The surface that this 63-residue minibinder covers is largely helical, a patch of leucine and valine side chains bordered by acidic and polar residues and a few loops. It belongs to a glycoside hydrolase family 19 catalytic domain-containing protein from Neisseriaceae.

Target sequence: MNETQLAQQSIAQTLANSAFFAHIREKLFSGSLNQSQVDGLNLLVLSSVEQGLNLQQIAYVLATAYHETARTIKPLEEYGKGKNYDYGKWQINSNGVKYCFKDGSRSSVYTQDECPHLFYGRGFVQLTWRNNYAKAGAKVGADLVTQPDLATQPETAAKIIACGMAEGWFTGKRLADYITDSRCDYVAARRIVNGTDKADLIAGYARIFETALNAV

Starting binder: MSKRRRNIYILIMLFQNLLVEYANQYERVKAAGGGDAPEKMAALTRMMKKAVKLIKRLKRMLQ

This is the structural model for those sequences.
Amino acid sequence: MNETQLAQQSIAQTLANSAFFAHIREKLFSGSLNQSQVDGLNLLVLSSVEQGLNLQQIAYVLATAYHETARTIKPLEEYGKGKNYDYGKWQINSNGVKYCFKDGSRSSVYTQDECPHLFYGRGFVQLTWRNNYAKAGAKVGADLVTQPDLATQPETAAKIIACGMAEGWFTGKRLADYITDSRCDYVAARRIVNGTDKADLIAGYARIFETALNAV
Amino acid sequence: MSKRRRNIYILIMLFQNLLVEYANQYERVKAAGGGDAPEKMAALTRMMKKAVKLIKRLKRMLQ
């Protein structure tokens, strides 16, 4: 059966699954979802399942994206392109050569001649630093060092947040550190992408997404 | 039913819903015929193929 035939065969079954969108539209989107938000949510769910995440981990990925994109569910570019942060500006050495740091340890550098790009925050969760763009690119099959703006393409950005939260790319903490089949600490899970800022708020979003996923 | 099996069943149903939504979007883009229609239709086809593969994998995990 080809993909078009499978899609048509599923129409009647889709009515049961519409409860997910109805629930989050009412509870999280003030009664309205636009096509961009629907597309972003679908990409996030697909990428999360591809990563092997369980239902509560998926709910937390959705809650994180909802918060980090100011509810637009679109991958964003960091305001000011990181100009006030070491990952977003060129340093100049005593010979006049422009360089930037490869990661937050600041133990290694690249020159503007080697790579003309700065690796400021992009995506559903801000991916920063050249080394992190290289790692993410290898994982998602895109050359993010040569073309860092690909990190704002929705399909790529959805893979990055799902893989990055699963593997600890942002802070070292992973989804499985807080959310497993036997444990679910949505409040502590904020540490995956940030410290504890807005931890209770995002945990609340995750519980709403979880309820919506269970409604199917 | 175990939490794991329930979650797999829920995901199967959710992806079946996504397939229908993407098929509807595909037909809308095709009918509208804008200059970016081929790129959008190709992207939708890729998403539908991913969903089909994932549904098959999830169903095998229930066996």

All structures and changes in binding described here are computed predictions, not experimental observations. Each candidate is made from, and compared with, the best design so far, called the template.

## Candidate 1: M13T and M47R

M13T and M47R replace a methionine in each of the binder's two helices. The starting design has no reliable pose, so their contacts are unknown. Predicted affinity increases greatly, and this candidate becomes the template. Thr13 rests against the target's Val216, while Arg47 lies on the target's Leu43 and forms a salt bridge with Glu155. Arginine's long stem and charged tip plausibly suit this mixed surface, although either mutation could supply the gain.

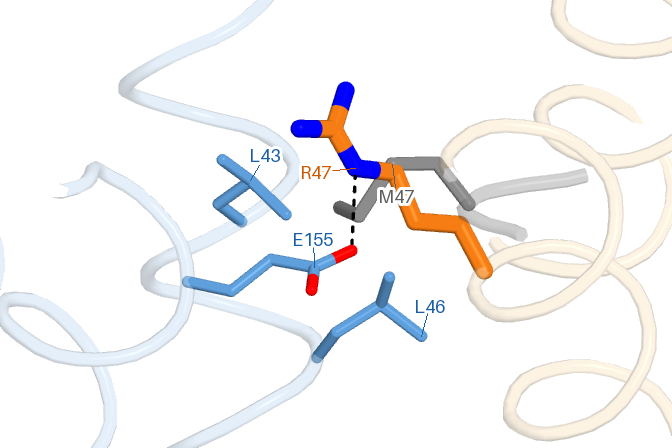
M47R beside target Leu43, Leu46 and Glu155, with the old side chain gray, the new one orange and target residues blue. Each close-up shows one of several predicted models, with close polar atoms joined by dashes; the description keeps to bonds found in a majority of the models.

## Candidate 2: Q25R and R57V

Q25R replaces a glutamine hydrogen-bonded to the target's Asp39, and R57V an arginine hydrogen-bonded to the backbone of target Val49 and Glu50. The candidate ranks far worse and is set aside. No dependable pose emerges, possibly because valine's side chain cannot donate those hydrogen bonds.

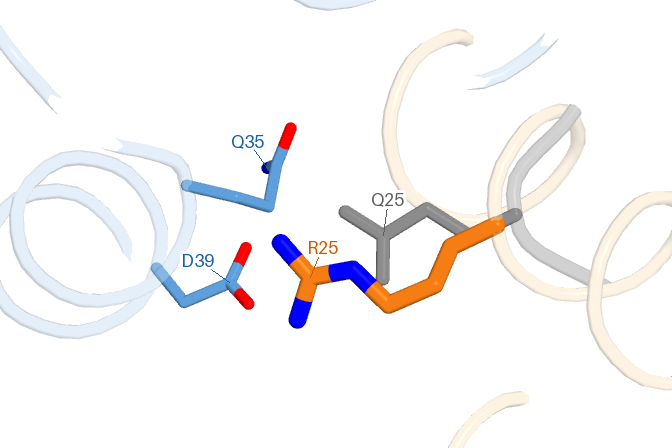
Q25R laid onto the template's pose, near target Gln35 and Asp39.

## Candidate 3: I10M and E21N

I10M alters an isoleucine nestled among the target's Leu55, Leu213 and Val216. E21N alters a glutamate that hydrogen-bonds to target Gln35 but sits near the like charge of Asp39. Predicted affinity decreases sharply, and the template stands. The binder's placement becomes uncertain; any relief of repulsion may be outweighed by losing isoleucine's branched shape or the hydrogen bond.

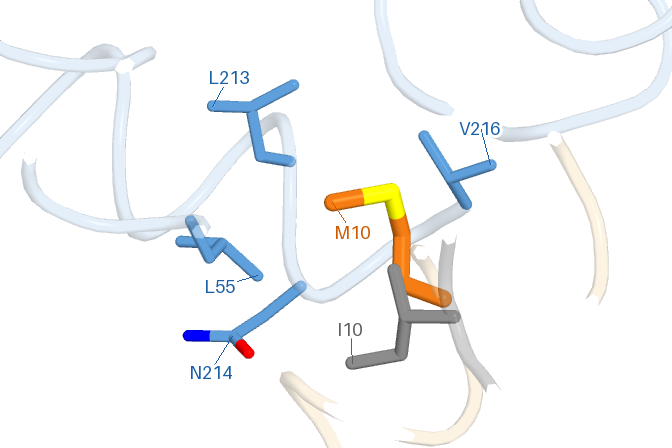
I10M beside target Leu55, Leu213, Asn214 and Val216.

## Candidate 4: N7R and R28E

N7R lengthens a residue lying against target Leu55, and R28E reverses the charge of one that grazes target Gln35. The pair is far inferior by the score. Arg7 touches the target's Leu55 and Gln56 and forms a salt bridge with Glu210, while Glu28 finds no lasting partner. The binder sits differently, so the new bridge may come at the expense of the overall fit.

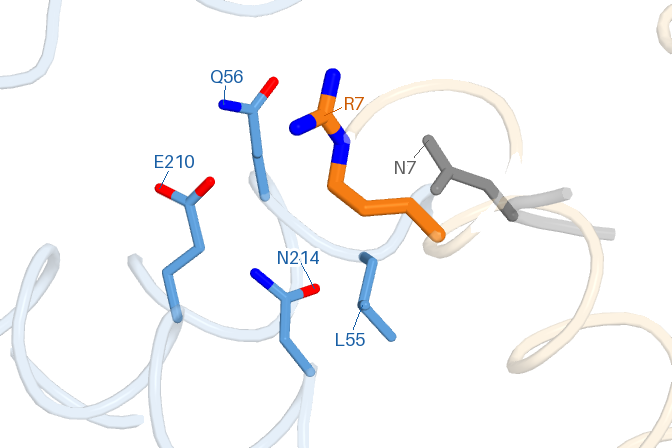
N7R with target Leu55, Gln56, Glu210 and Asn214.

## Candidate 5: R28Q and R47M

R28Q neutralizes the arginine near target Gln35, and R47M restores methionine where arginine meets target Leu43 and Glu155. This candidate greatly underperforms in silico. Gln28 has no stable contact, and Met47 touches Glu155 without pairing with its charge. Binder Lys50 takes up that salt bridge, but binder Leu18 and Tyr22 leave target Leu46, and binder Leu54 leaves target Val49. Arg47 may therefore help hold the wider interface in register.

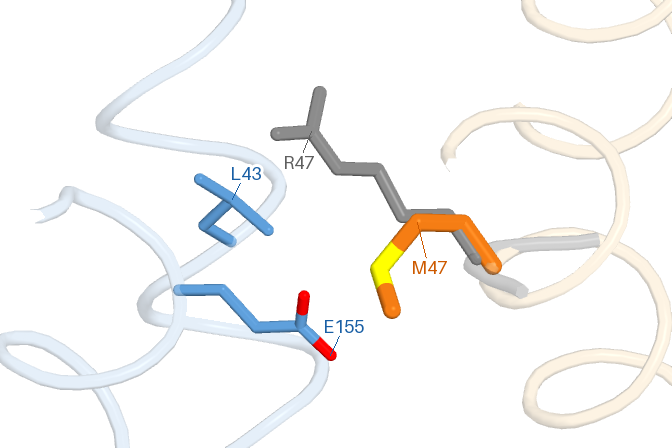
R47M beside target Leu43 and Glu155.

## Candidate 6: Q25K and A43Y

Q25K puts lysine in place of the hydrogen-bond partner of target Asp39, and A43Y enlarges an alanine just within reach of target Glu155. The result ranks far worse, with no trustworthy pose. Tyrosine may be too bulky, or lysine may lack glutamine's bonding geometry despite its complementary charge.

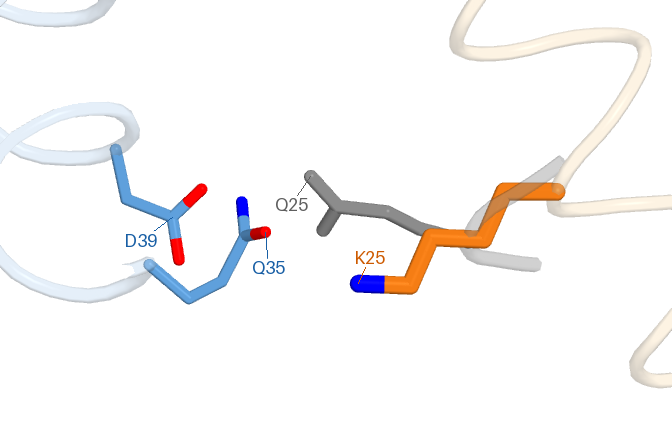
Q25K near target Gln35 and Asp39.

## Candidate 7: R28V and R57T

R28V removes the arginine that skims target Gln35, and R57T the one bonded to the target backbone at Val49 and Glu50. Predicted affinity decreases steeply, and the pose is unresolved. Threonine can donate a hydrogen bond but is probably too short to reach that backbone.

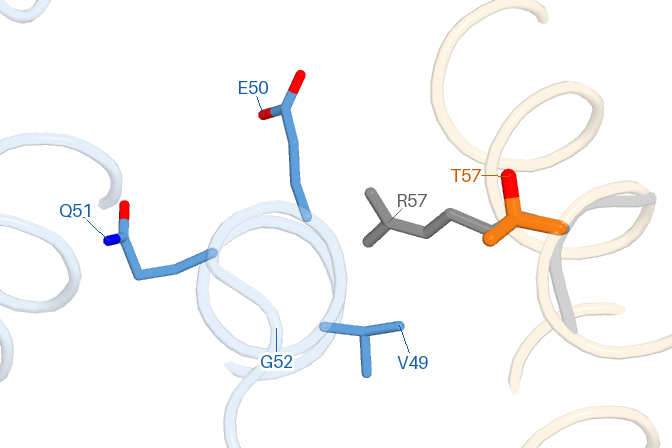
R57T laid onto the template's pose, with target Val49, Glu50, Gln51 and Gly52.

## Candidate 8: F15W and R57K

F15W enlarges the ring seated on target Val45, Leu46 and Val49, while R57K keeps a positive charge beside target Glu50. By the score, the candidate is far inferior. It has no reliable placement: the indole may crowd the patch, or lysine may fail to reproduce arginine's forked hydrogen bonding.

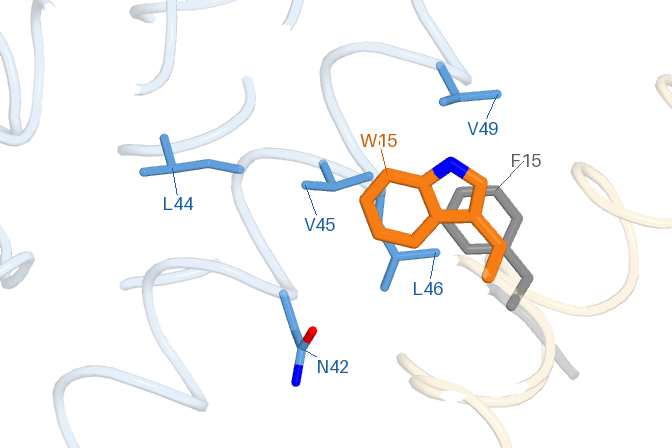
F15W laid onto the template's pose, with target Asn42, Leu44, Val45, Leu46 and Val49.

## Candidate 9: N24V and R47N

N24V changes a residue touching target Ile11, and R47N shortens the partner of target Leu43 and Glu155. Together they rank far worse. Val24 holds no consistent contact, and Asn47 hydrogen-bonds to target Asp39 instead. Binder Tyr22 leaves target Leu46, and binder Arg6 and Arg57 lose their respective hydrogen bonds to target Asn214 and the Glu50 backbone. These scattered losses again suggest a slip in register.

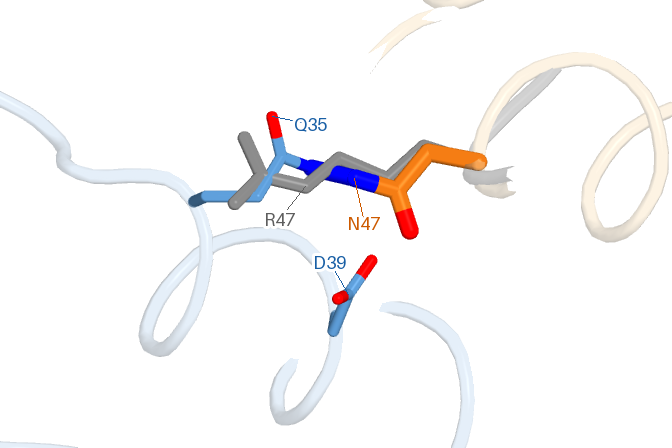
R47N near target Gln35 and Asp39, with the old binder laid onto the new pose.

## Candidate 10: I10V and L54M

I10V trims the side chain among target Leu55, Leu213 and Val216, and L54M replaces a leucine against target Leu46, Val49 and Glu50. A large decrease in predicted affinity follows. Val10 keeps the same neighbors, but Met54 retains only Val49 and Glu50, and binder Leu18 and Tyr22 also part from Leu46. Uncovering that hydrophobic target residue is a likely cost.

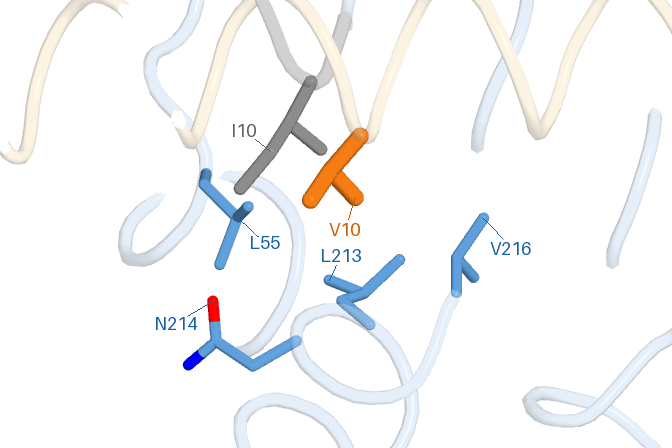
I10V among target Leu55, Leu213, Asn214 and Val216.

## Candidate 11: I10V and R46E

I10V, in the same hydrophobic cluster, now accompanies R46E, which reverses a charge paired with target Glu155. The candidate underperforms by a wide margin in silico and has no convincing pose. Repulsion between the glutamates is plausible, though Val10 may contribute.

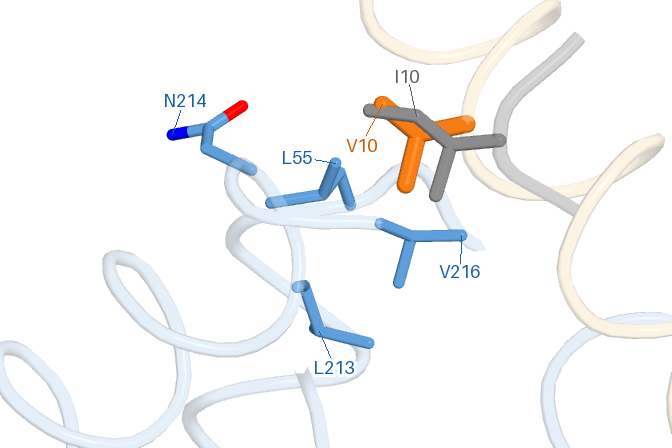
I10V with target Leu55, Leu213, Asn214 and Val216.

## Candidate 12: T13W and L14I

T13W and L14I alter neighbors that both lean on target Val216. This combination ranks far below the template, and its contacts cannot be assigned. Tryptophan may overfill the space, while isoleucine's branching near the backbone may fit less well than leucine's.

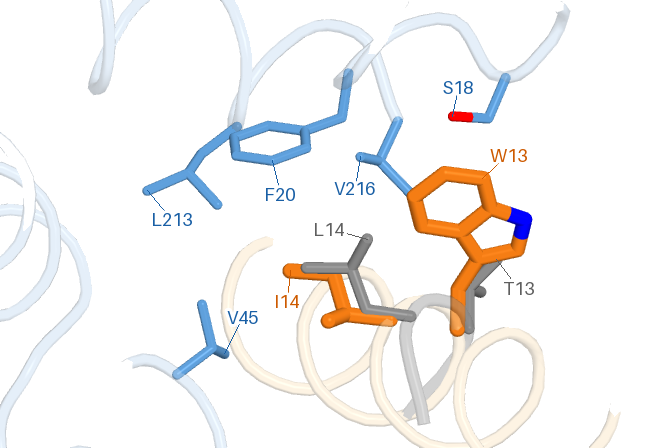
T13W and L14I laid onto the template's pose, with target Ser18, Phe20, Val45, Leu213 and Val216.

## Candidate 13: I10L and L14M

I10L and L14M reshape two hydrophobic residues that share target Val216. Predicted affinity decreases greatly, and no clear pose remains. Since both mutations preserve nonpolar character and approximate size, shape appears to matter here.

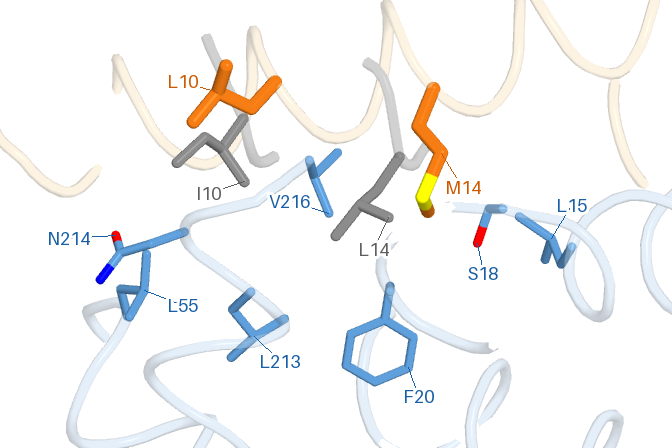
L14M and I10L with target Leu15, Ser18, Phe20, Leu55, Leu213, Asn214 and Val216.

## Candidate 14: K3T and A43F

K3T and A43F change residues that only brush target Gln56 and Glu155, respectively. The candidate is far inferior by the score and cannot be placed reliably. Such light contacts do not explain the loss, although an aromatic ring at binder position 43 is shared with candidate 6.

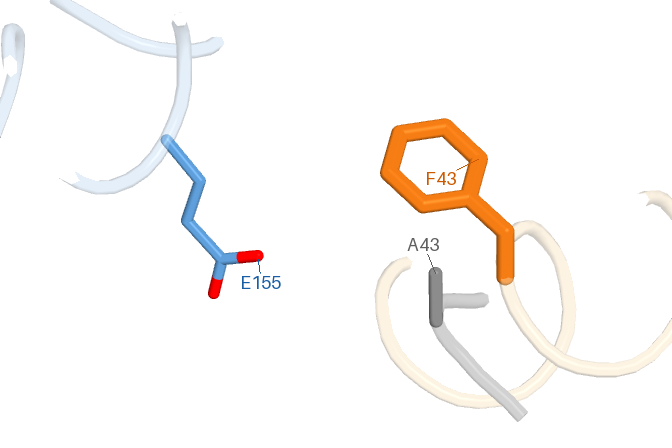
A43F beside target Glu155.

## Candidate 15: N7F and I10L

N7F and I10L replace two residues that both touch target Leu55. In silico, the pair underperforms heavily, leaving the pose uncertain. The ring may crowd Leu55, or leucine may fit the cluster less well than isoleucine, which would agree with candidate 13.

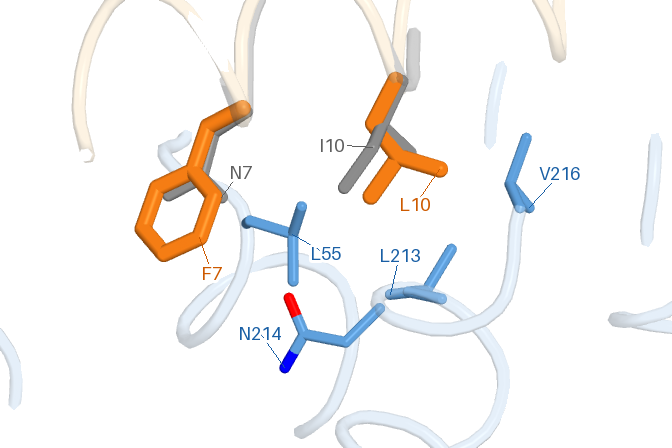
N7F and I10L laid onto the template's pose, with target Leu55, Leu213, Asn214 and Val216.

## Candidate 16: Y22L and R47H

Y22L removes a ring from target Leu46, and R47H replaces the arginine on target Leu43 and Glu155. The candidate ranks far worse, without a dependable pose. Histidine, shorter and mostly neutral, probably cannot sustain the salt bridge, and leucine may cover Leu46 less well.

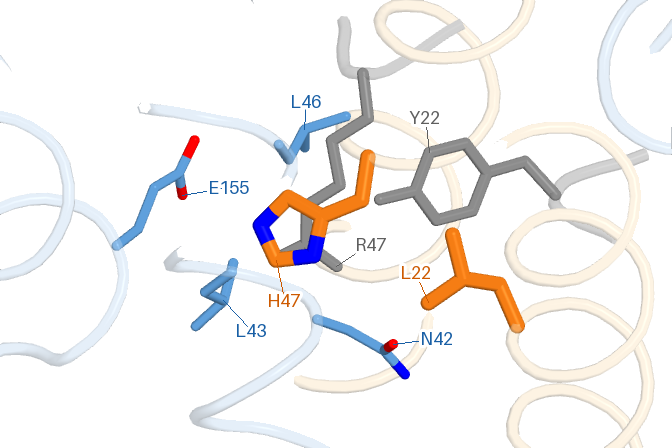
R47H and Y22L with target Asn42, Leu43, Leu46 and Glu155.

## Candidate 17: K50L and L54G

K50L replaces a lysine that pairs with target Glu50 but lies near the like charge of target Lys159. L54G removes the side chain resting on target Leu46, Val49 and Glu50. Predicted affinity increases, and both mutations enter the template. Leu50 now covers Leu46, while Gly54 scarcely reaches Val49. Binder Arg4 gains contact with target Asp181, binder Leu11 shifts from target Val49 to Leu55, and Arg47 loses its close packing against Glu155 while keeping the salt bridge. Leu50 may take over part of Leu54's role while relieving repulsion, but the two mutations' effects cannot be separated.

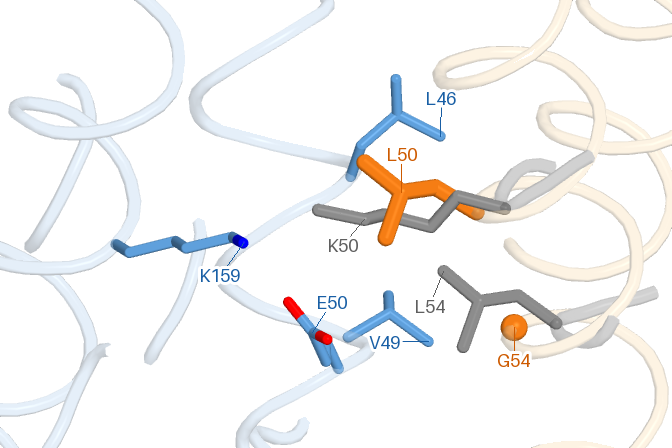
K50L and L54G with target Leu46, Val49, Glu50 and Lys159.

## The resulting interface

Candidate 17 is the best overall. It carries M13T, M47R, K50L and L54G and ranks far better than the start, with a confidently modelled interface.

Final binder: MSKRRRNIYILITLFQNLLVEYANQYERVKAAGGGDAPEKMAALTRRMKLAVKGIKRLKRMLQ

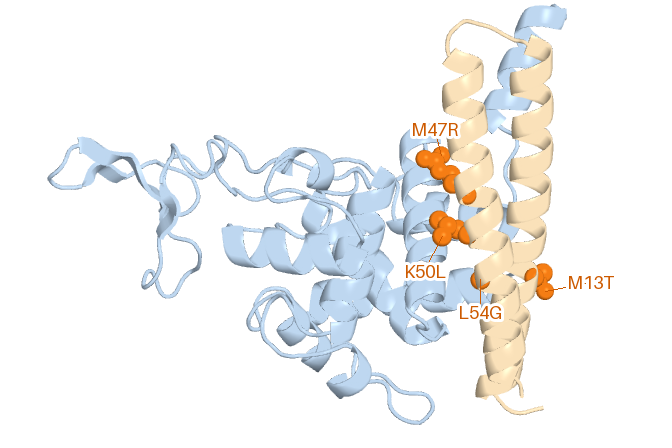
The whole final complex, with the target pale blue, the binder pale orange and side chains that differ from the start as orange spheres.

The predictions favor closely fitted nonpolar contacts along the binder's first helix: Ile10 and Leu11 against target Leu55, small Thr13 and Leu14 against target Val216, and Phe15 across target Val45, Leu46 and Val49. They also favor keeping target Leu46 covered, here with help from binder Leu18, Tyr22 and Leu50. With leucine at position 50, glycine is tolerated at 54.

Around this center, the preferred design uses the reach of arginine. Binder Arg46 and Arg47 pair with target Glu155, Arg4 pairs with target Asp181, and Arg57 hydrogen-bonds to the target backbone at Val49 and Glu50.

Because the mutations come in pairs, advice on any single position is an inference. Within that limit, the predictions disfavor replacing binder Arg46, Arg47 or Arg57, reshaping Ile10 or Leu14, making Gln25 basic, and adding bulk at positions 7, 13, 15 or 43.